Biochemist: An arginine sits in the middle of this site, flanked by leucines, on a bacterial SH3 domain-containing protein. The binder is an antibody Fv, with each chain numbered sequentially.

Target: MQNNSQNRTPRPDVKEAPVKQPVSEKPFIGVVTDCLRLNVRKEPDPDAPVVAIVDALTQVDVDMEGSTELFCKVRTSDGIEGFCMKKYIQLRR

Starting design: VH: DVQLQESGPGLVKPSQSLSLTCSVTGYSIDGEIVWNWIRQFPGNKLEWMGYIYDGGVTDYNPSLKNRVSITRDTSKNQFFLKLNSVTAEDTARYYCTRFTMKDSYWGQGTLVTVSA VL: DIVMTQSQKFMSTSVGDRVSITCKASQNVLLLLAWYQQKPGQSPKLLIYSITKRYTGVPDRFTGSGSGTDFTLTINNMKSEDLADYFCQQLYSTPFTFGAGTKLELK

Co-folded model of the target and the binder:
């Protein structure tokens, strides 16, 4: 059984403020790619406790300022904050 | 470069448990990848049995009615299938696999026959 | 459970033909649809992932198409080495179900 998070194709698009903003008040949109399940961790560390698991193609908000070299800082649609391996997040604007 | 190899007894008596090992080389099973058991019946029907994921998190096919458990030993880079209370209907070729959205690796499969 | 239906169990074909194998999902599986080829004595091999993307080394005569619930694997200019069983699989939600398969045979 899949987790309660159902994925859809990336958001129908939307025209929102186009962003060339390097440090933006608006989070970027990320989509879970490649892996079928992705941990959301409490800290940007591969050994940090897992606070949620999201499915492939799940959309998350990404805080680029809070991200590290290897982890995106993310917020799920149901409000969970944490960190995902950057290699499994495809950014969109 | 990723290789998976199934091993275990090829003959199991009804009502006993089937136990198989998947040995993995070329990739660590400790990470954000699902590691699966899939079986193929006579007549070629494929059935996904379940997976084990990072932290030992599992998910199982409800069709197996809680007879299945999947465990792992990360120090040996192995994961295991146990299927309880087998009948002749559990006769199949059992595969261990690694899936992502873009890739799948399969072992060669091992035939398990359930017979008195 | 998401049921994956391959309505044709067998398809008779000839070398050089264009062959289309269909797969229908009982609900939307987004992009999470794969096709496999299996020859006797071998494990299934991935042909197509994400509905349309050819896996590494797969000849371009294999194409995947469709969306939502209706999917097609097409073999253009069928070759004798393409005689095999073909399966679809959804990876949208567990159990990660397969179609029952379609066997290509010579006429």
């Amino acid at each position: 059984m899949q987790n309660n998070s159902q994925n859809r194709t990336p958001r129908p698009d939307v025209k929102e403020a186009p962003v060339k903003q390097p440090v933006s008040e608006k989070p970027f949109i990320g989509v879970v790619t490649d892996c079928l399940r992705l941990n959301v961790r409490k800290e940007p560390d591969p050994d940090a406790p897992v606070v949620a698991i999201v499915d492939a193609l799940t959309q998350v908000d990404v805080d680029m300022e809070g991200s590290t070299e290897l982890f995106c800082k993310v917020r799920t649609s149901d409000g969970i904050e944490g960190f995902c391996m950057k290699k499994y997040i495809q950014l969109r604007r | 470069d990723v290789q998976l190899q199934e091993s275990g007894p090829g003959l199991v008596k009804p009502s006993q448990s089937l136990s198989l090992t998947c040995s993995v080389t070329g990739y660590s099973i400790d990470g954000e990848i699902v590691w699966n058991w899939i079986r193929q019946f006579p007549g070629n029907k494929l059935e996904w049995m379940g997976y084990i994921y990072d932290g030992g998190v599992t998910d199982y096919n409800p069709s197996l009615k809680n007879r299945v458990s999947i465990t792992r030993d990360t120090s040996k880079n192995q994961f295991f299938l146990k299927l309880n209370s087998v009948t002749a209907e559990d006769t199949a070729r059992y595969y261990c696999t690694r899936f992502t959205m873009k890739d799948s690796y399969w072992g060669q499969g091992t035939l398990v026959t359930v017979s008195a | 459970d998401i049921v994956m239906t391959q309505s044709q169990k067998f398809m008779s074909t000839s070398v050089g033909d264009r062959v289309s194998i269909t797969c229908k999902a009982s609900q939307n599986v987004l992009l999470l649809l794969a096709w496999y080829q299996q020859k006797p004595g071998q494990s299934p091999k991935l042909l197509i992932y994400s509905i349309t993307k050819r896996y590494t080394g797969v000849p371009d005569r294999f194409t995947g198409s469709g969306s939502g619930t209706d999917f097609t694997l097409t073999i253009n200019n069928m070759k004798s080495e393409d005689l095999a069983d073909y399966f679809c699989q959804q990876l949208y939600s567990t159990p990660f179900t397969f179609g029952a398969g379609t066997k290509l045979e010579l006429k």

How do they meet?

Structural biologist: Every structure and outcome here is computed, with no experiment behind it. That arginine, target Arg37, lies against heavy-chain Tyr51 and Tyr53. The heavy chain also reaches the target's polar Asp34, Asn39 and Arg41, while both chains cover its hydrophobic Leu36, Ala56 and Leu57. Each round is compared with the reference, the best design so far.

Biochemist: The first round takes light-chain Tyr92 to Gly, in CDR-L3. What happens?

Structural biologist: The tyrosine has no stable contact with the target. The ranking is about level, so the reference stays. Glycine makes no contact either, suggesting that the ring contributes little.

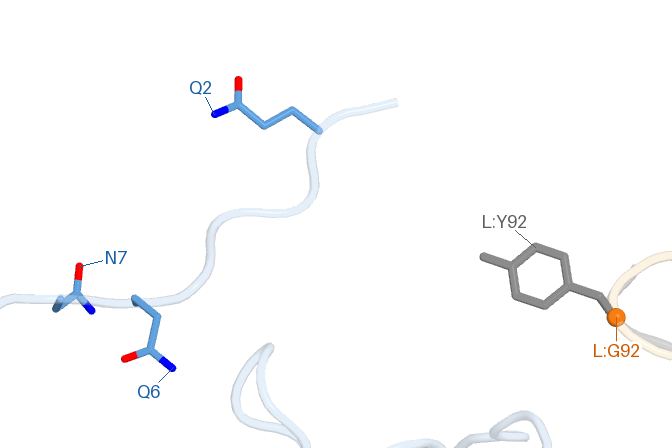
Light-chain Tyr92 to Gly near target Gln2, Gln6 and Asn7, with the old side chain gray, the new one orange and target residues blue. Dashes in these pictures mark polar contacts in a single prediction; only those that persist from model to model count as bonds in the text.

Biochemist: And light-chain Leu32 to Ala, in CDR-L1?

Structural biologist: That leucine rests against target Ala56 and Leu57. Computed binding goes down. Alanine only grazes Leu57 and the pose shifts, probably because a methyl group is too short to cover this hydrophobic patch.

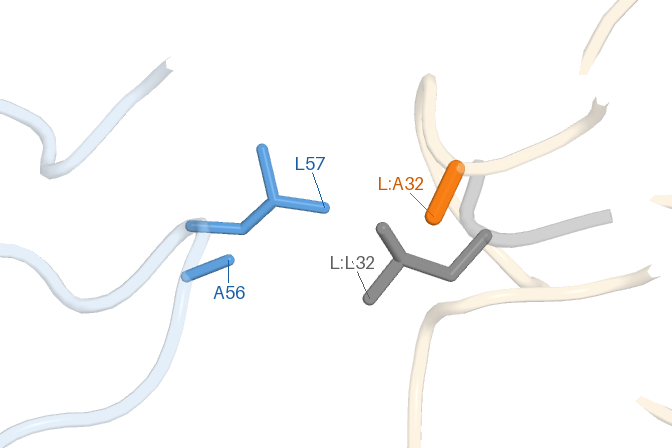
Light-chain Leu32 to Ala, with target Ala56 and Leu57.

Biochemist: What about heavy-chain Asp30 to Thr, in CDR-H1?

Structural biologist: The aspartate makes no lasting target contact. This change ranks higher and becomes the reference. Threonine makes none either, but nearby heavy-chain Glu32 gains contact with target Leu38 and loses its hydrogen bond to the Asn39 backbone. The effect may be indirect; the contacts don't clearly explain it.

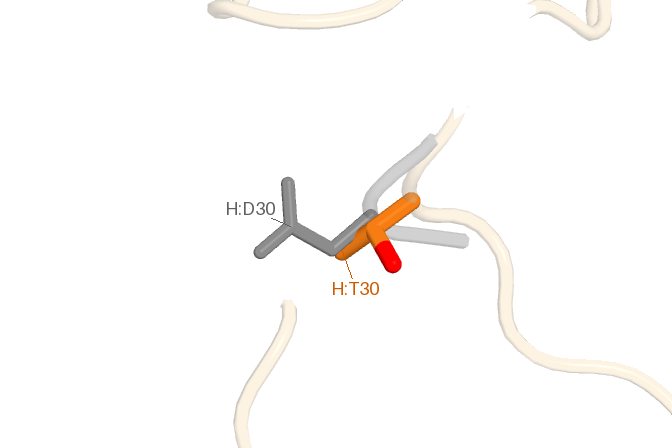
Heavy-chain Asp30 to Thr, with no target residue close enough to draw.

Biochemist: Heavy-chain Phe99 to Leu, in CDR-H3?

Structural biologist: Phenylalanine just brushes target Leu36. Predicted binding is essentially unchanged, and the reference stands. Leucine brushes the same residue, so an aromatic ring seems unnecessary here.

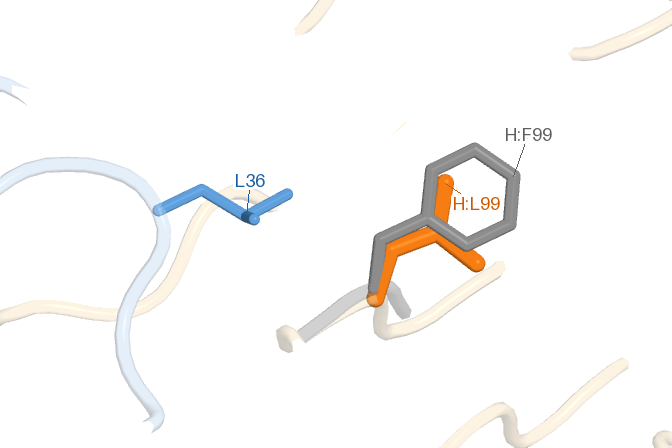
Heavy-chain Phe99 to Leu, with target Leu36.

Biochemist: Now a combination: heavy-chain Glu32 to Asp and Met101 to Tyr, with light-chain Leu32 to Arg and Phe96 to Leu.

Structural biologist: On the target, the glutamate meets Leu38, Asn39 and Tyr88, and the methionine spans Thr33, Asp34, Ala56 and Leu57. The leucine covers Ala56 and Leu57, and the phenylalanine Leu36. The calculation strongly disfavors the set, and no reliable pose emerges. Putting arginine's charge on a hydrophobic patch could contribute, but no change is isolated.

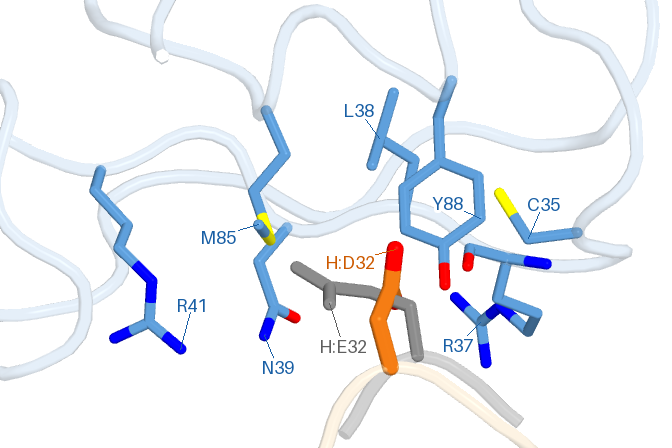
Heavy-chain Glu32 to Asp, overlaid on the earlier pose, near target Leu38, Asn39 and Tyr88.

Biochemist: How does heavy-chain Tyr51 to Asn fare, in CDR-H2?

Structural biologist: The tyrosine lies against target Arg37 and hydrogen-bonds to it. The variant is predicted to bind worse. Asparagine keeps neither interaction, probably because it cannot reach as far.

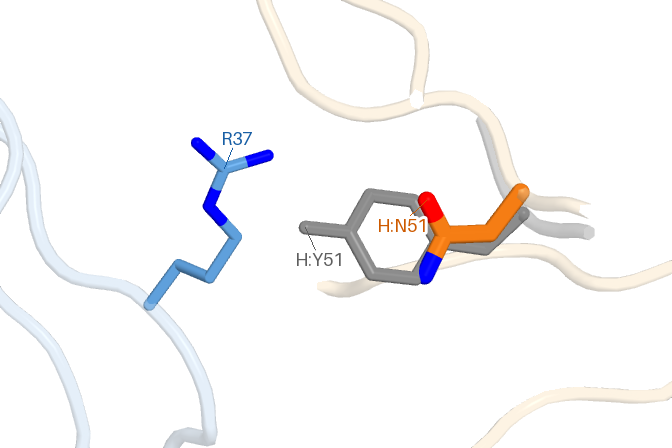
Heavy-chain Tyr51 to Asn, with target Arg37.

Biochemist: What of heavy-chain Val34 to Ser, Tyr53 to Ile, Phe99 to Met and Met101 to Leu together?

Structural biologist: The valine skims target Leu36 and Arg37, and the phenylalanine skims Leu36. The tyrosine hydrogen-bonds to target Arg37 and Asn39 and touches Ile53, while the methionine bridges from Asp34 to Leu57. This is a large predicted loss. The new isoleucine hardly reaches the target, the leucine misses Leu57, and serine and methionine only brush Leu36. Heavy-chain Tyr51 also loses its bond to target Arg37, so several weakened contacts may add up.

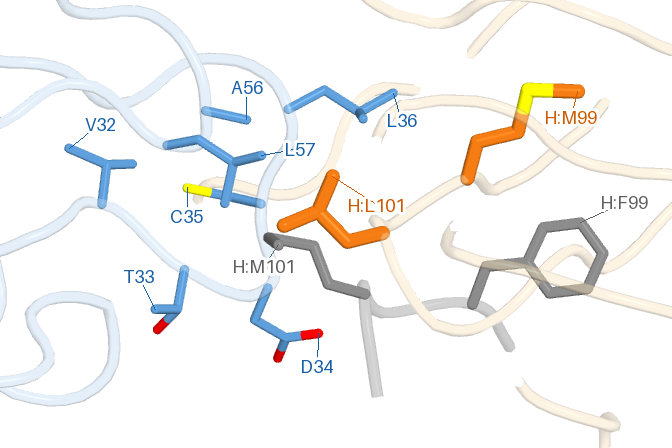
Heavy-chain Met101 to Leu and Phe99 to Met, near target Asp34, Leu36 and Leu57.

Biochemist: And heavy-chain Tyr53 to Trp alone?

Structural biologist: Besides its packing, the tyrosine bonds to the target backbone at Arg37 and Asn39, and to the Asn39 side chain. Tryptophan ranks lower. It lies across target Arg37, Leu38, Asn39 and Ile53 without those bonds. Its bulk may fit poorly, so the missing bonds need not be the cause.

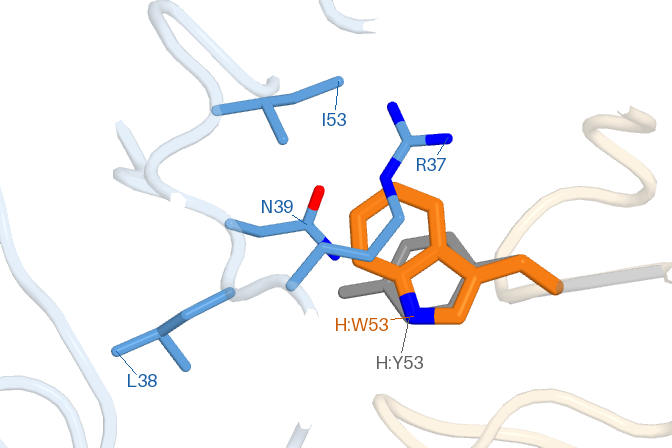
Heavy-chain Tyr53 to Trp, with the old binder overlaid on the new pose, near target Arg37, Asn39 and Ile53.

Biochemist: Heavy-chain Met101 to Ile?

Structural biologist: This CDR-H3 methionine contacts target Thr33, Asp34, Ala56 and Leu57, and shares a backbone hydrogen bond with Asp34. Computed binding drops. Isoleucine keeps the bond and adds target Cys35, but both it and light-chain Leu31 lose Leu57. A long, unbranched side chain probably spans this surface better.

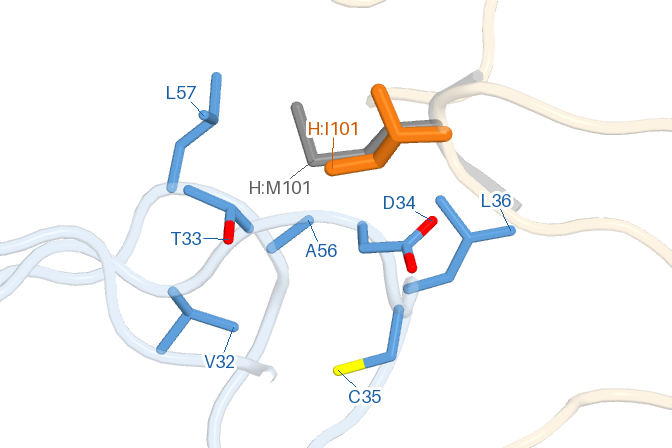
Heavy-chain Met101 to Ile, near target Asp34, Cys35 and Leu57.

Biochemist: What about heavy-chain Asp54 to Trp, Met101 to Arg and Lys102 to Glu?

Structural biologist: The aspartate bonds to target Asn39 and forms a salt bridge with Arg41. The methionine spans the surface just described, and the lysine grazes target Thr33 and Asp34. The variant ranks far lower and cannot be placed with confidence. Charge mismatch is plausible, since an acid leaves Arg41 and another arrives near Asp34, but the causes can't be separated.

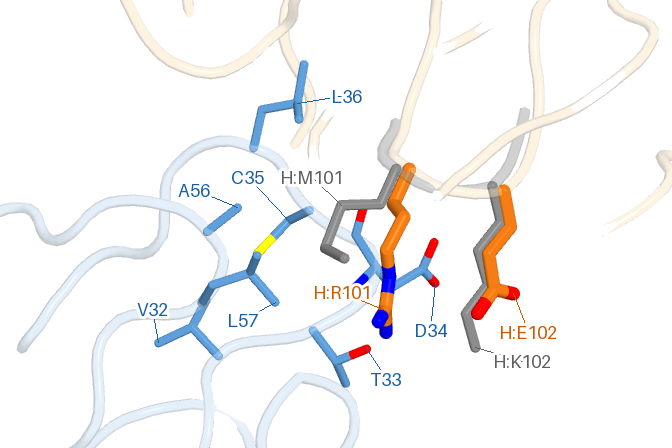
Heavy-chain Met101 to Arg and Lys102 to Glu, overlaid on the earlier pose, near target Thr33, Asp34 and Leu57.

Biochemist: Next come heavy-chain Asp54 to Ala and Thr100 to Arg, with light-chain Leu32 to Met and Leu91 to Trp.

Structural biologist: The aspartate engages target Asn39 and Arg41, the threonine bonds to Asp34, and the leucines cover Ala56, Leu57 and Leu36. Predicted binding falls steeply, with no dependable pose to inspect. Lost polar partners and crowding around Leu36 are both possible.

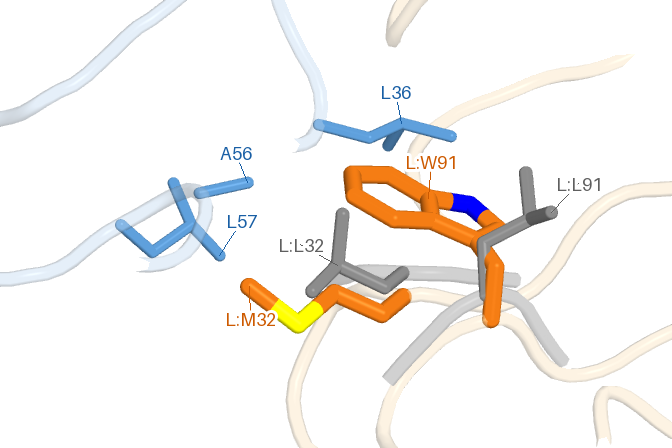
Light-chain Leu32 to Met and Leu91 to Trp, overlaid on the earlier pose, with target Leu36, Ala56 and Leu57.

Biochemist: And heavy-chain Gly31 to Pro and Phe99 to Met, with light-chain Leu31 to Ile?

Structural biologist: The glycine has no consistent contact, the phenylalanine brushes target Leu36, and the leucine rests on Leu57. The calculation favors this set, making it the reference. Proline lightly touches target Asn39 and Arg41, while the other two keep their predecessors' contacts. Heavy-chain Lys102 gains a salt bridge to target Asp34 as heavy-chain Thr100 loses its bond there. That exchange may help, though no single change can take the credit.

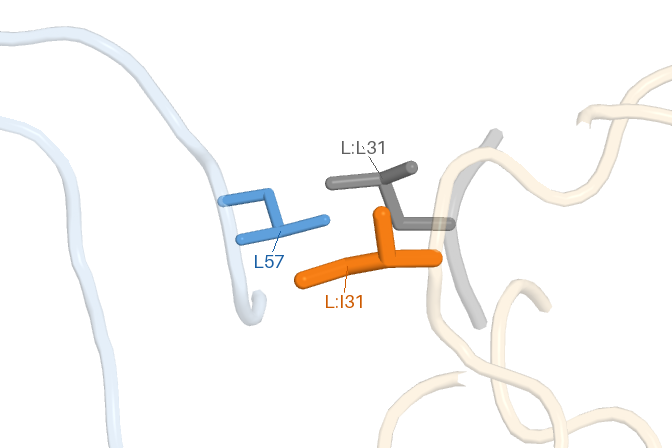
Light-chain Leu31 to Ile, with target Leu57.

Biochemist: What follows from heavy-chain Pro31 to Gly, Tyr53 to Leu and Val57 to Asn, plus light-chain Tyr92 to Lys?

Structural biologist: The proline skims target Asn39 and Arg41. The heavy-chain tyrosine bonds to target Arg37 and Asn39 and, like the valine, contacts Ile53; the light-chain tyrosine has no steady partner. The result is a predicted gain, and all four changes carry forward.

The pose shifts. Leucine fits against target Arg37 and Ile53, asparagine keeps the Ile53 contact, and glycine brushes Asn39. The lysine's backbone bonds to Arg37, and heavy-chain Glu32 regains its bond to the target Asn39 backbone. The tyrosine's hydrogen bonds thus appear dispensable in this combination, perhaps because the new ones compensate.

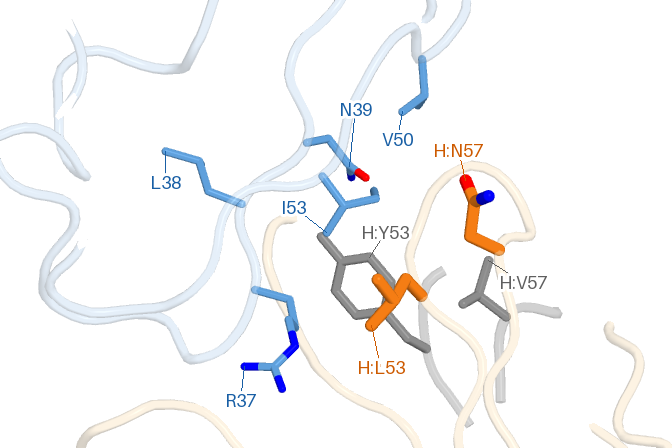
Heavy-chain Tyr53 to Leu and Val57 to Asn, near target Arg37, Asn39 and Ile53.

Biochemist: Heavy-chain Tyr51 to His?

Structural biologist: The tyrosine still offers target Arg37 a ring and a hydrogen bond. Histidine is disfavored by the calculation. It keeps both interactions, so the local contacts don't explain the loss. Light-chain Lys92 does lose its bond to Arg37, hinting that the smaller ring holds the arginine differently.

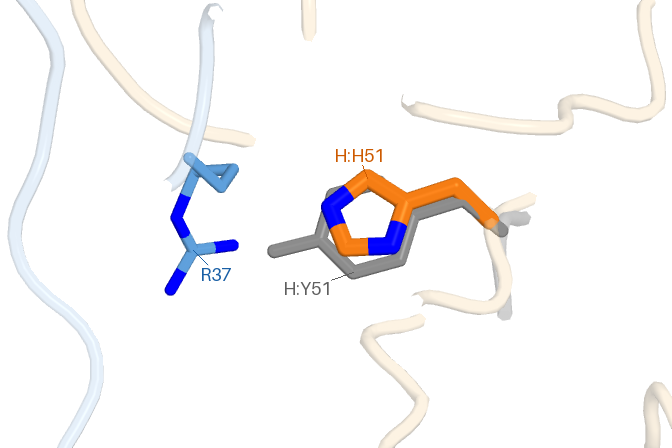
Heavy-chain Tyr51 to His, with target Arg37.

Biochemist: How about heavy-chain Glu32 to Leu, Tyr51 to Asn and Leu53 to Phe, with light-chain Leu30 to Pro?

Structural biologist: The glutamate bonds to target Asn39 and touches Cys35, Leu38 and Tyr88. The tyrosine and heavy-chain leucine meet target Arg37, and the light-chain leucine meets Leu57. This design is predicted to bind far worse, and its pose is unresolved. The asparagine already ranks lower alone, and leucine's side chain cannot replace glutamate's hydrogen bonds, so both may contribute.

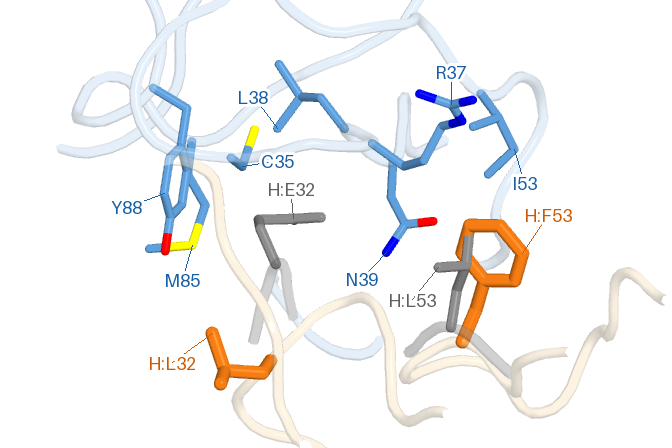
Heavy-chain Glu32 to Leu and Leu53 to Phe, overlaid on the earlier pose, near target Arg37, Asn39 and Ile53.

Biochemist: Then heavy-chain Val34 to Asp, Leu53 to Glu and Met99 to His, with light-chain Phe96 to Tyr?

Structural biologist: The valine, leucine and phenylalanine all press against target Arg37, while the methionine grazes Leu36. Computed binding goes down sharply. Aspartate forms a salt bridge with Arg37 and tyrosine hydrogen-bonds to it, but glutamate only skims target Asn39, and histidine Leu36. Heavy-chain positions 53 and 57 both lose target Ile53. The new polar contacts probably fail to repay the lost packing and the cost of stripping water from the acids.

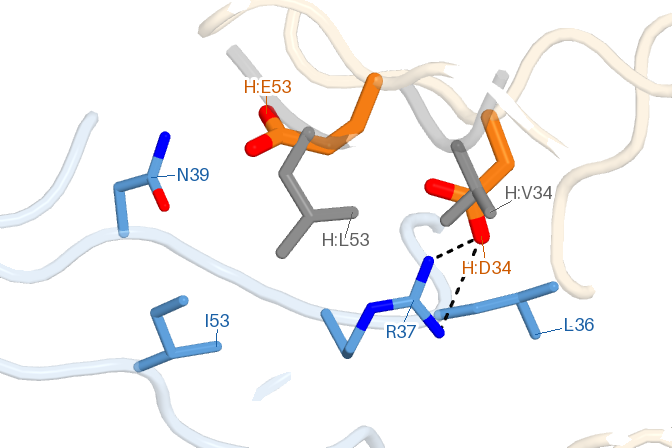
Heavy-chain Leu53 to Glu and Val34 to Asp, with target Leu36, Arg37, Asn39 and Ile53.

Biochemist: What about heavy-chain Val34 to Ile, with light-chain Leu30 to Met, Leu91 to Gly and Phe96 to Tyr?

Structural biologist: The valine contacts target Leu36 and Arg37; the others meet Leu57, Leu36 and Arg37, respectively. The set ranks much lower. Isoleucine and methionine preserve their contacts, but glycine and tyrosine make only glancing ones. Thinner packing around Leu36 and Arg37 is a likely cause, though the blame can't be divided.

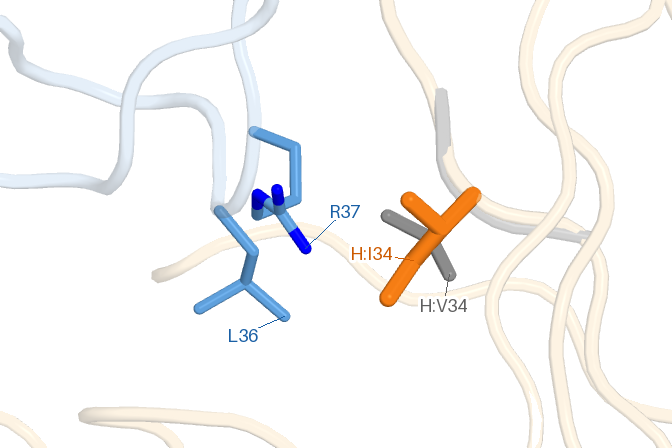
Heavy-chain Val34 to Ile, with target Leu36 and Arg37.

Biochemist: And heavy-chain Glu32 to Asp, with light-chain Ile31 to Leu and Leu32 to Val?

Structural biologist: The glutamate bonds to target Asn39 amid Cys35, Leu38 and Tyr88. Both light-chain residues touch target Leu57, and the leucine also reaches Ala56. The predicted loss is large. Aspartate keeps the hydrogen bonds but packs less widely, and the new leucine holds Leu57. Valine loses Ala56 and scarcely reaches Leu57. Shorter side chains may be the problem, as with alanine at light-chain position 32.

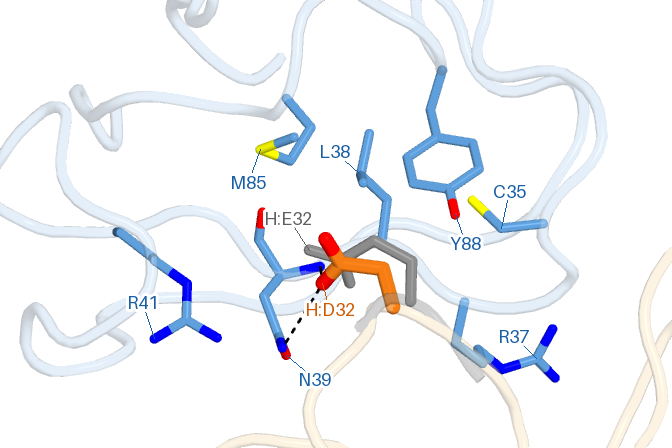
Heavy-chain Glu32 to Asp, near target Cys35, Leu38, Asn39 and Tyr88.

Biochemist: Which design comes out best overall?

Structural biologist: The one carrying heavy-chain Asp30 to Thr, Tyr53 to Leu, Val57 to Asn and Phe99 to Met, with light-chain Leu31 to Ile and Tyr92 to Lys. It ranks far above the start, with a confidently predicted interface.

Final design: VH: DVQLQESGPGLVKPSQSLSLTCSVTGYSITGEIVWNWIRQFPGNKLEWMGYILDGGNTDYNPSLKNRVSITRDTSKNQFFLKLNSVTAEDTARYYCTRMTMKDSYWGQGTLVTVSA VL: DIVMTQSQKFMSTSVGDRVSITCKASQNVLILLAWYQQKPGQSPKLLIYSITKRYTGVPDRFTGSGSGTDFTLTINNMKSEDLADYFCQQLKSTPFTFGAGTKLELK

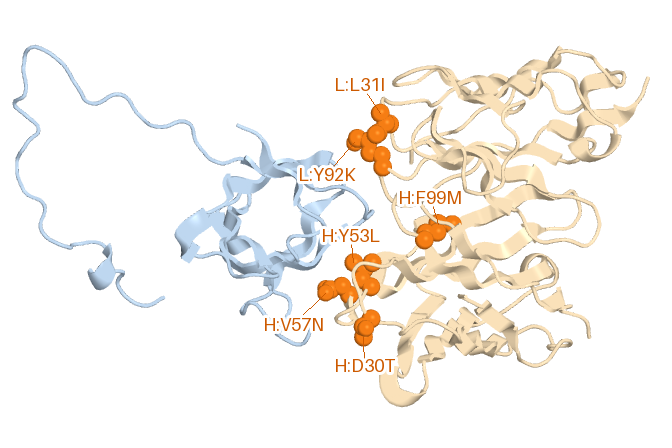
The whole final complex, with the target pale blue, the binder pale orange and side chains that differ from the start as orange spheres.

Biochemist: So what does this target want from a binder?

Structural biologist: The predictions favor enclosing target Arg37 with heavy-chain Tyr51 and nonpolar neighbors: heavy-chain Val34 and Leu53, and light-chain Phe96. They favor light-chain Leu91 on target Leu36, and aliphatic side chains at light-chain positions 30 to 32 over target Leu57, particularly leucine at 32. Heavy-chain Met101 supplies flexible reach, while heavy-chain Glu32 and Lys102 offer polar partners to target Asn39 and Asp34.

The evidence is clearest for heavy-chain Tyr51 and Met101 and light-chain Leu32, where single replacements rank lower; the rest leans on contacts and combined changes. The predictions argue against shortening those three, against tryptophan at heavy-chain position 53 and, less certainly, against trading hydrophobic packing for charge, even when a salt bridge to Arg37 results.